A lone tyrosine stands out among the residues of the binding site on ClpS, the ATP-dependent Clp protease adapter protein of an unclassified Pseudoalteromonas.

Target sequence: MSGLKQADEIDTVRDSEKQKLQPPRKYQVILNNDDFTPMDFVVEVLIQFFNMNSDQAAEIMLKVHYDGKAICGIYSADIAQTRVEQVNKYARDNEHPLLCQCEQV

Starting minibinder, 92 residues: SEEAKKEFLKIFREEAKEFAKQAEEILKEARKSGEPGAIEKFLKALAAAQREVLRDAREIYKAGGLSNEEIRRLLREAVQTAIAKIVEALAQ

Modelled complex:
């Protein structure tokens, strides 16, 4: 399955009136605060894996610390799980306890 | 002890939350300034300030023998010092 077909699939999901019998399930991807992962590492994760610019990343990173967690994006189940796996692996490879999870909206 | 560690971490979490709250206010000012590179400058200063808070927190924990009130006061002081350094860095 090519990346072009995945992009078309995402656009189709945004036109929700096409699929009233089986609406696509959405999952939110969440970063959890642990007080020990460096803030600049969290910013890097937000930019690299969630397509944020520096301003958005700063805001979300501070929200993670202030609220204990923050939503980083909302995706189909497949994409959400892939992002979670990528972020957690990246954090562990850099020896940080940062925990990313997804949950159904 | 396990109980002392748990109490320290509870207090530290409260003060770390205050640090993030004050840092968010500074971010809002950096956005409003419209200056090129203001957000990157903020993020660089914030990262350095957080490392100092974490270092101070470790030293306070290692000292031992401090009451919860003393731990909170010292952590609050570390947070305020770190915030001041962010403000100073952005003023340059």
């Amino acid at each position: 399955m090519s990346g072009l077909k995945q992009a078309d699939e995402i656009d189709t999901v945004r036109d929700s009136e096409k699929q009233k019998l089986q609406p696509p399930r959405k999952y939110q991807v969440i970063l959890n605060n642990d007080d020990f992962t460096p803030m600049d590492f969290v910013v890097e994760v937000l930019i690299q894996f969630f397509n944020m610019n520096s301003d958005q990343a700063a805001e979300i990173m501070l929200k993670v610390h202030y609220d204990g967690k923050a939503i980083c994006g909302i995706y189909s189940a497949d994409i959400a799980q892939t992002r979670v796996e990528q972020v957690n692996k990246y954090a562990r490879d850099n020896e940080h306890p940062l925990l990313c999870q997804c949950e159904q909206v | 002890s396990e109980e002392a560690k748990k109490e320290f971490l509870k207090i530290f979490r409260e003060e770390a939350k205050e640090f993030a709250k004050q840092a968010e206010e500074i971010l809002k000012e950096a956005r409003k300034s419209g200056e090129p590179g203001a957000i990157e400058k903020f993020l660089k200063a914030l990262a350095a300030a957080q490392r100092e808070v974490l270092r101070d927190a470790r030293e306070i924990y290692k000292a031992g023998g401090l009451s919860n009130e003393e731990i909170r006061r010292l952590l609050r002081e570390a947070v305020q010092t770190a915030i001041a350094k962010i403000v100073e860095a952005l003023a340059q």

All structures and mutational effects were computed, and none was measured experimentally. The binder's first helix ran past target Asp35, that tyrosine (Tyr66), Leu62, Glu59 and Asp55, while its second lay against target Met39, Asp40 and Val43. Each variant was made from the best design so far, called the working design, and compared with it.

## Variant 1: Ile86

Mutating isoleucine 86 to valine was predicted to stabilize the complex greatly and was carried forward. Neither side chain, in the third helix, made steady target contact. Elsewhere, binder Gln50 gained a hydrogen bond to the target Thr37 backbone, and binder Ile39 lost contact with target Asp55. The benefit was presumably indirect.

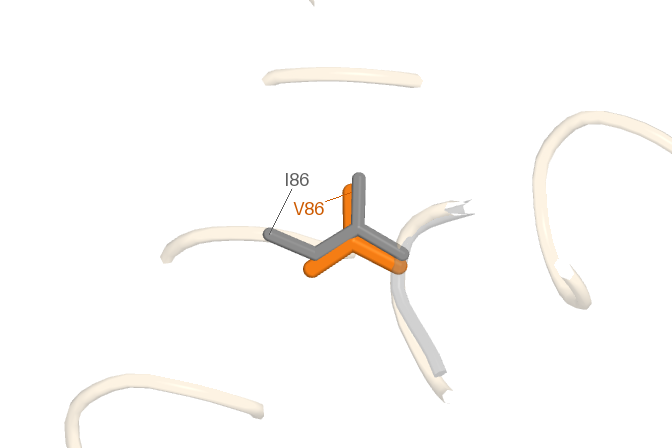
Isoleucine 86 to valine, with the old side chain gray and the new one orange; target residues, blue in close-ups, are too distant to appear. Only one of the repeated predictions is pictured each time, with dashes for its possible hydrogen bonds; the text goes by what most predictions agree on, which may be fewer bonds.

## Variant 2: Arg13

Changing arginine 13 to histidine was predicted to improve binding and entered the working design. This first-helix position exchanged a salt bridge with target Asp35 for a hydrogen bond and packing, suggesting that a compact polar ring suited that loop better.

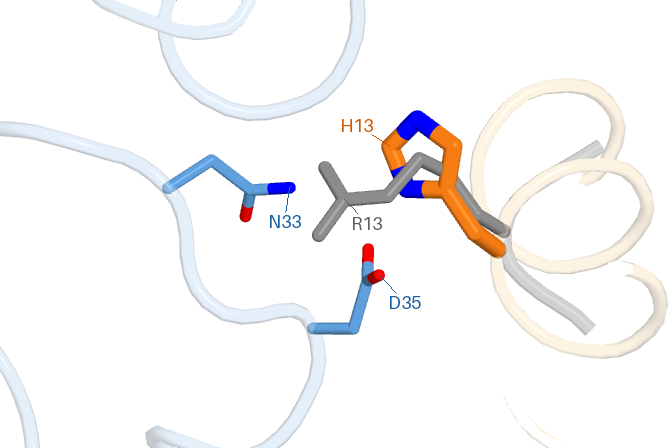
Arginine 13 to histidine, with target Asn33 and Asp35.

## Variant 3: Arg31

Arginine 31 to aspartate ranked far lower and was discarded. From the first helix, arginine had formed salt bridges with target Asp55 and Glu59. The variant could not be placed reliably on the target, probably because a short acid replaced that attraction with repulsion.

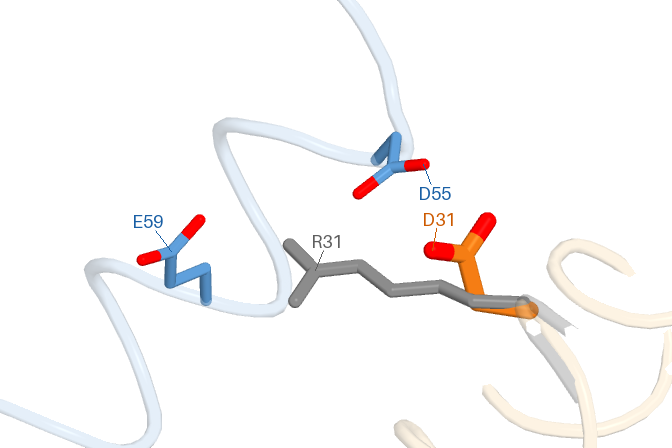
Arginine 31 to aspartate, overlaid on the earlier pose, with target Asp55 and Glu59.

## Variant 4: Leu27 and Leu43

Together, leucine 27 to lysine and leucine 43 to valine scored far below the working design. Binder Leu27 had rested against target Ala58, Glu59 and Leu62, and binder Leu43 against target Val43 and Ala58. No dependable binding geometry emerged. Either adding charge or shortening a side chain could have disrupted this largely nonpolar patch.

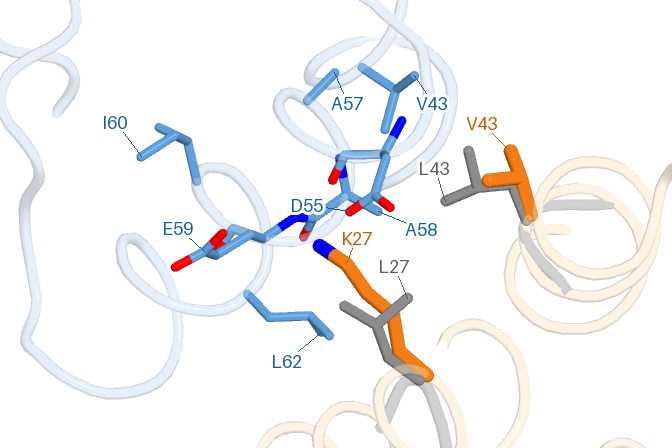
Leucine 27 to lysine and leucine 43 to valine, overlaid on the earlier pose, near target Val43, Ala58, Glu59 and Leu62.

## Variant 5: Lys17

Lysine 17 to valine left the ranking essentially unchanged and was not kept. Both side chains reached target Tyr66 from the first helix, so the positive charge appeared dispensable. Binder Ala20 and Glu24 also gained contact with the tyrosine, without net benefit.

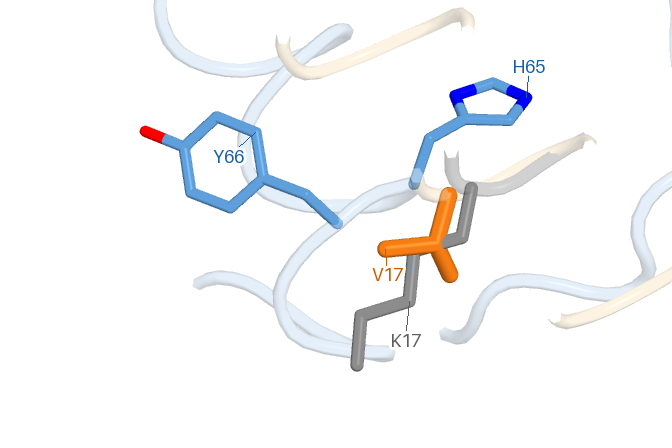
Lysine 17 to valine, with target His65 and Tyr66.

## Variant 6: Gln50

Glutamine 50 to leucine was predicted to destabilize the complex severely. This second-helix glutamine had hydrogen-bonded to the target backbone at Thr37 and Met39 while lying against Pro38 and Met39. Leucine's side chain cannot form such bonds, which may explain why the variant had no convincing bound arrangement.

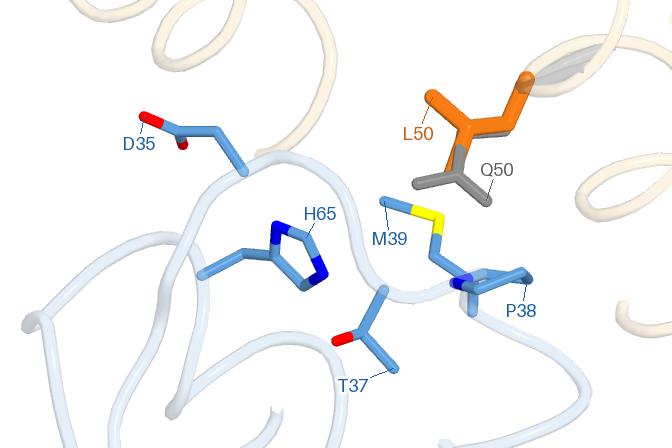
Glutamine 50 to leucine, overlaid on the earlier pose, near target Thr37, Pro38 and Met39.

## Variant 7: Ala48 and Arg51

Alanine 48 to glutamate with arginine 51 to lysine scored about level with the working design, and neither was retained. In the second helix, position 48 still lacked steady target contact, while lysine preserved the salt bridge to target Asp40. Binder Gln50 lost its bond to target Thr37, suggesting that this bond alone did not explain the gain in variant 1.

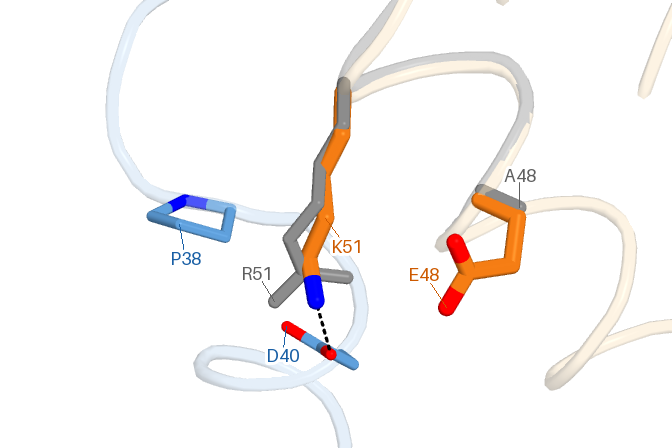
Alanine 48 to glutamate and arginine 51 to lysine, with target Pro38 and Asp40.

## Variant 8: Gln50

Glutamine 50 to isoleucine ranked far lower. As with leucine, the binder's placement became uncertain. Neither nonpolar shape substituted for glutamine, supporting the inference that the target backbone around Thr37 and Met39 needed a hydrogen-bonding partner.

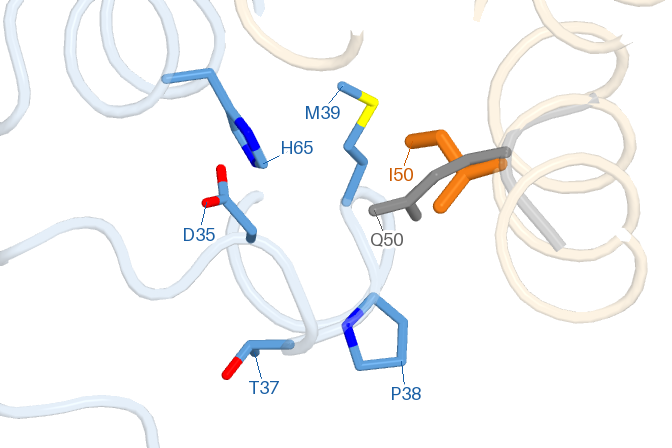
Glutamine 50 to isoleucine, overlaid on the earlier pose, near target Thr37, Pro38 and Met39.

## Variant 9: Ala47

Alanine 47 to proline was expected to hurt binding badly. Contact with target Asp40 persisted. Binder Glu40 lost a hydrogen bond to target Ser54, but binder Leu43 gained contact with that serine, and binder Arg31 bonded to the target Asp55 backbone. These shifts hardly explained the penalty; proline, lacking a backbone amide hydrogen, may have strained the second helix.

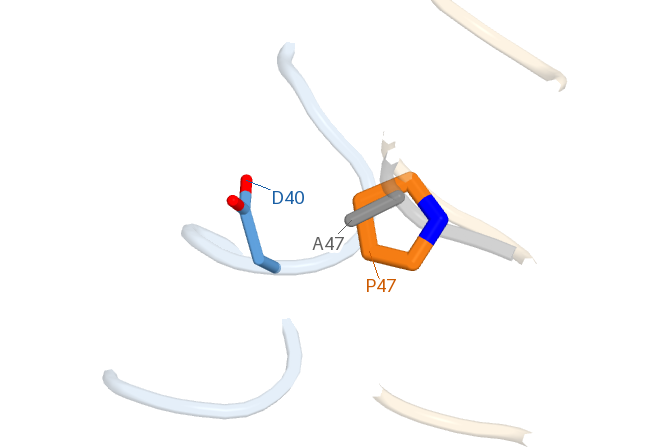
Alanine 47 to proline, with target Asp40.

## Variant 10: Lys17

Lysine 17 to glutamate was predicted to impair binding. Whereas lysine had lain against target Tyr66, glutamate only grazed it. Since valine had been tolerated, the likely cause was a carboxylate's poor fit against the aromatic ring, rather than loss of positive charge.

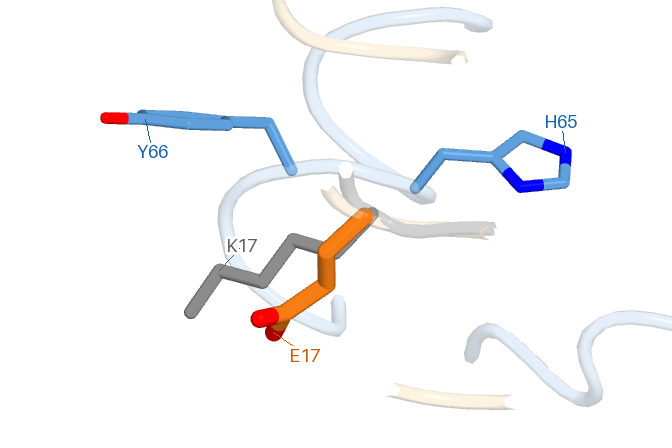
Lysine 17 to glutamate, with target His65 and Tyr66.

## Variant 11: Phe19

Phenylalanine 19 to methionine made no appreciable difference to the ranking and was set aside. The first-helix ring had touched target Met39, whereas methionine found no lasting partner on the target. That contact apparently contributed little.

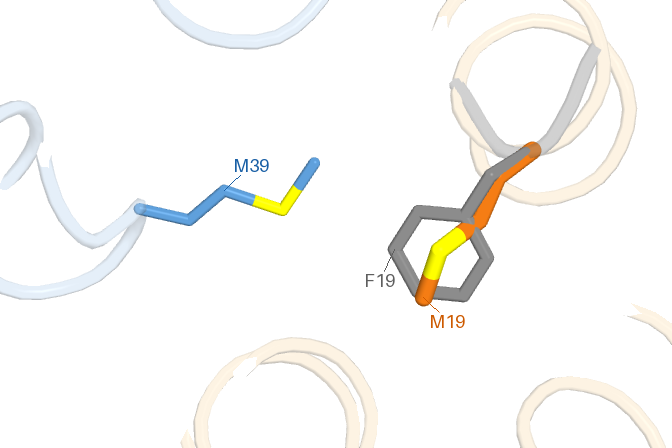
Phenylalanine 19 to methionine, with target Met39.

## Variant 12: Phe12 and Ala48

Phenylalanine 12 to leucine plus alanine 48 to glutamine ranked alongside the working design and was not adopted. Leucine, in the first helix, kept contact with target Phe36 but not Asp35, and position 48 again had no steady partner. A smaller hydrophobic side chain seemed sufficient beside this loop.

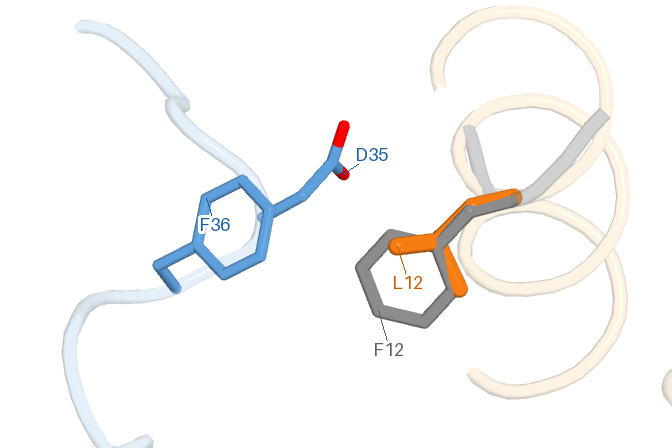
Phenylalanine 12 to leucine, with target Asp35 and Phe36.

## Variant 13: Glu24 and Leu43

Glutamate 24 to isoleucine with leucine 43 to isoleucine scored above the working design, and both were carried forward. In the first helix, Glu24 had only brushed target Leu62, whereas Ile24 packed against Leu62 and Tyr66. In the second, Ile43 retained target Val43 and Ala58 and added Asp40 and Ser54. Binder Ala20 also reached target Tyr66. Broader packing plausibly helped, although neither mutation was tested alone.

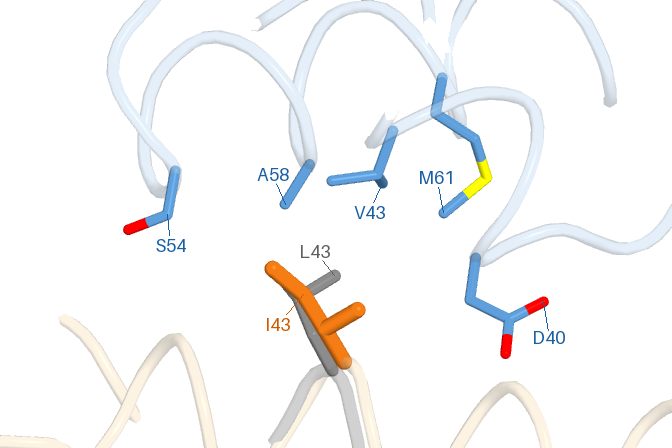
Leucine 43 to isoleucine, with target Asp40, Val43, Ser54, Ala58 and Met61.

## Variant 14: Arg31 and Phe42

Combining arginine 31 to lysine with phenylalanine 42 to glutamate was predicted to impair binding sharply. Lysine lost the salt bridges to target Asp55 and Glu59, scarcely reaching the latter, and second-helix position 42 lost its packing against target Leu62. Binder Lys17, Phe19 and Ala20 lost contact with target Tyr66, Met39 and His65, respectively, while binder Ala23 gained target Met39 and binder Arg51 gained target Pro38. The interface seemed to have shifted, and either mutation could have been responsible.

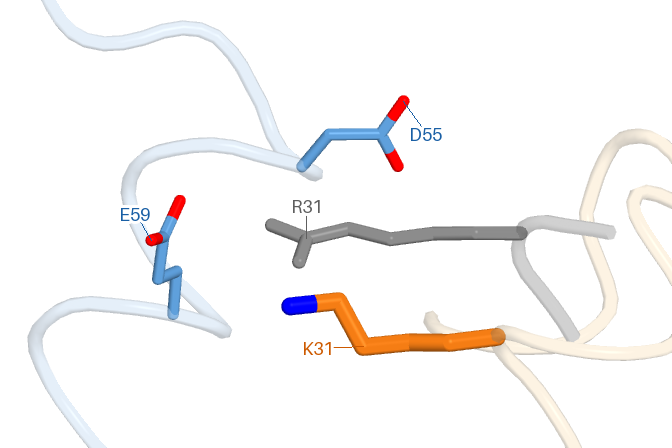
Arginine 31 to lysine, with target Asp55 and Glu59.

## Variant 15: Ile26

Isoleucine 26 to leucine was expected neither to help nor to hurt and was not kept. Neither residue at this first-helix position engaged the target steadily, consistent with a conservative exchange outside the interface.

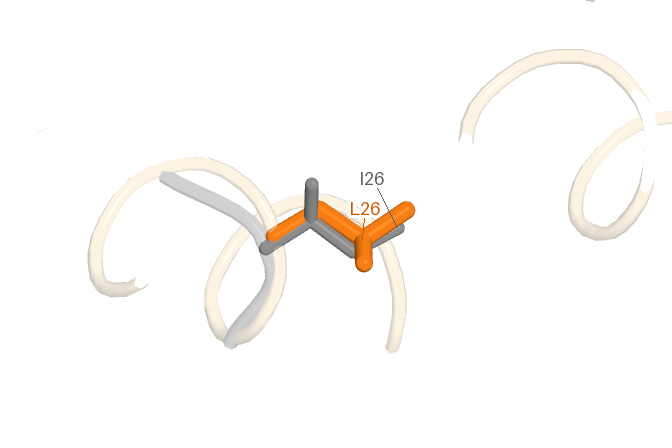
Isoleucine 26 to leucine, with no target residue near enough to draw.

## Variant 16: Gln50

Glutamine 50 to leucine, repeated in the updated working design, again ranked far lower. Glutamine had still bonded to the target backbone at Thr37 and Met39, and the variant yielded no reliable complex. The packing added in variant 13 evidently could not compensate.

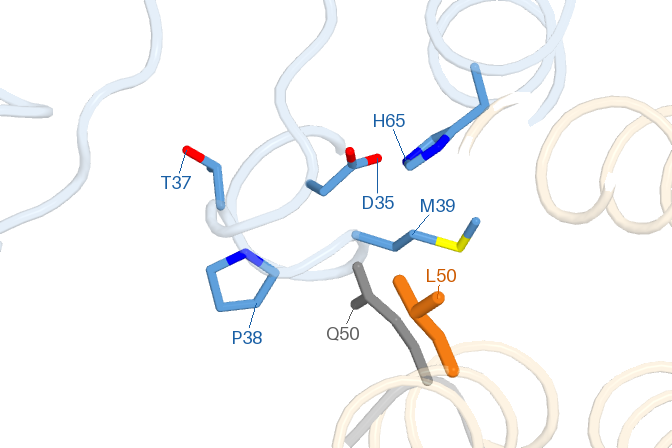
Glutamine 50 to leucine, near target Thr37, Pro38 and Met39.

## The resulting design

Variant 13 was the best overall and ranked far above the starting design. It carried arginine 13 to histidine, glutamate 24 to isoleucine, leucine 43 to isoleucine and isoleucine 86 to valine.

Final sequence: SEEAKKEFLKIFHEEAKEFAKQAIEILKEARKSGEPGAIEKFIKALAAAQREVLRDAREIYKAGGLSNEEIRRLLREAVQTAIAKVVEALAQ

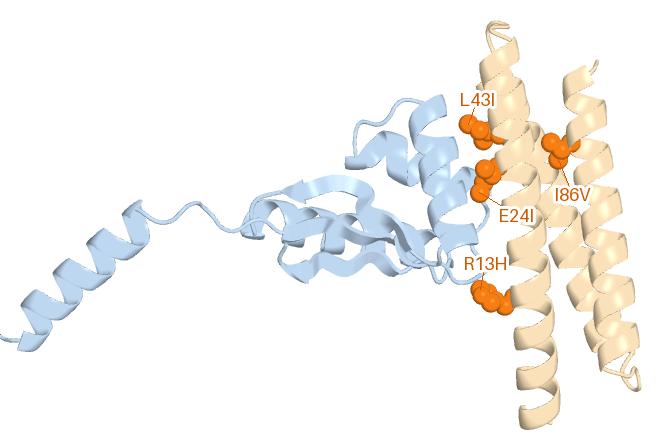
The final complex, with the target pale blue, the binder pale orange and side chains differing from the start as orange spheres.

## What the target wants

The predictions favored a hydrophobic center flanked by specific polar contacts. Binder Ile24, Leu27, Phe42 and Ile43 together covered target Val43, Ala58, Leu62 and Tyr66, although these positions were changed only in paired mutations. Single mutations supported glutamine at binder position 50 for the target backbone at Thr37 and Met39, arginine at 31 for target Asp55 and Glu59, and histidine at 13 for target Asp35. Away from the interface, valine was strongly preferred to isoleucine at 86.

Binder position 17 accepted lysine or valine against target Tyr66, and 51 accepted arginine or lysine opposite target Asp40. Positions 12, 19, 26 and 48 tolerated the replacements tried. The predictions disfavored leucine or isoleucine at 50, an acid at 17 or 31, proline at 47, and both mutation pairs that put charge into the hydrophobic center, at 27 or 42.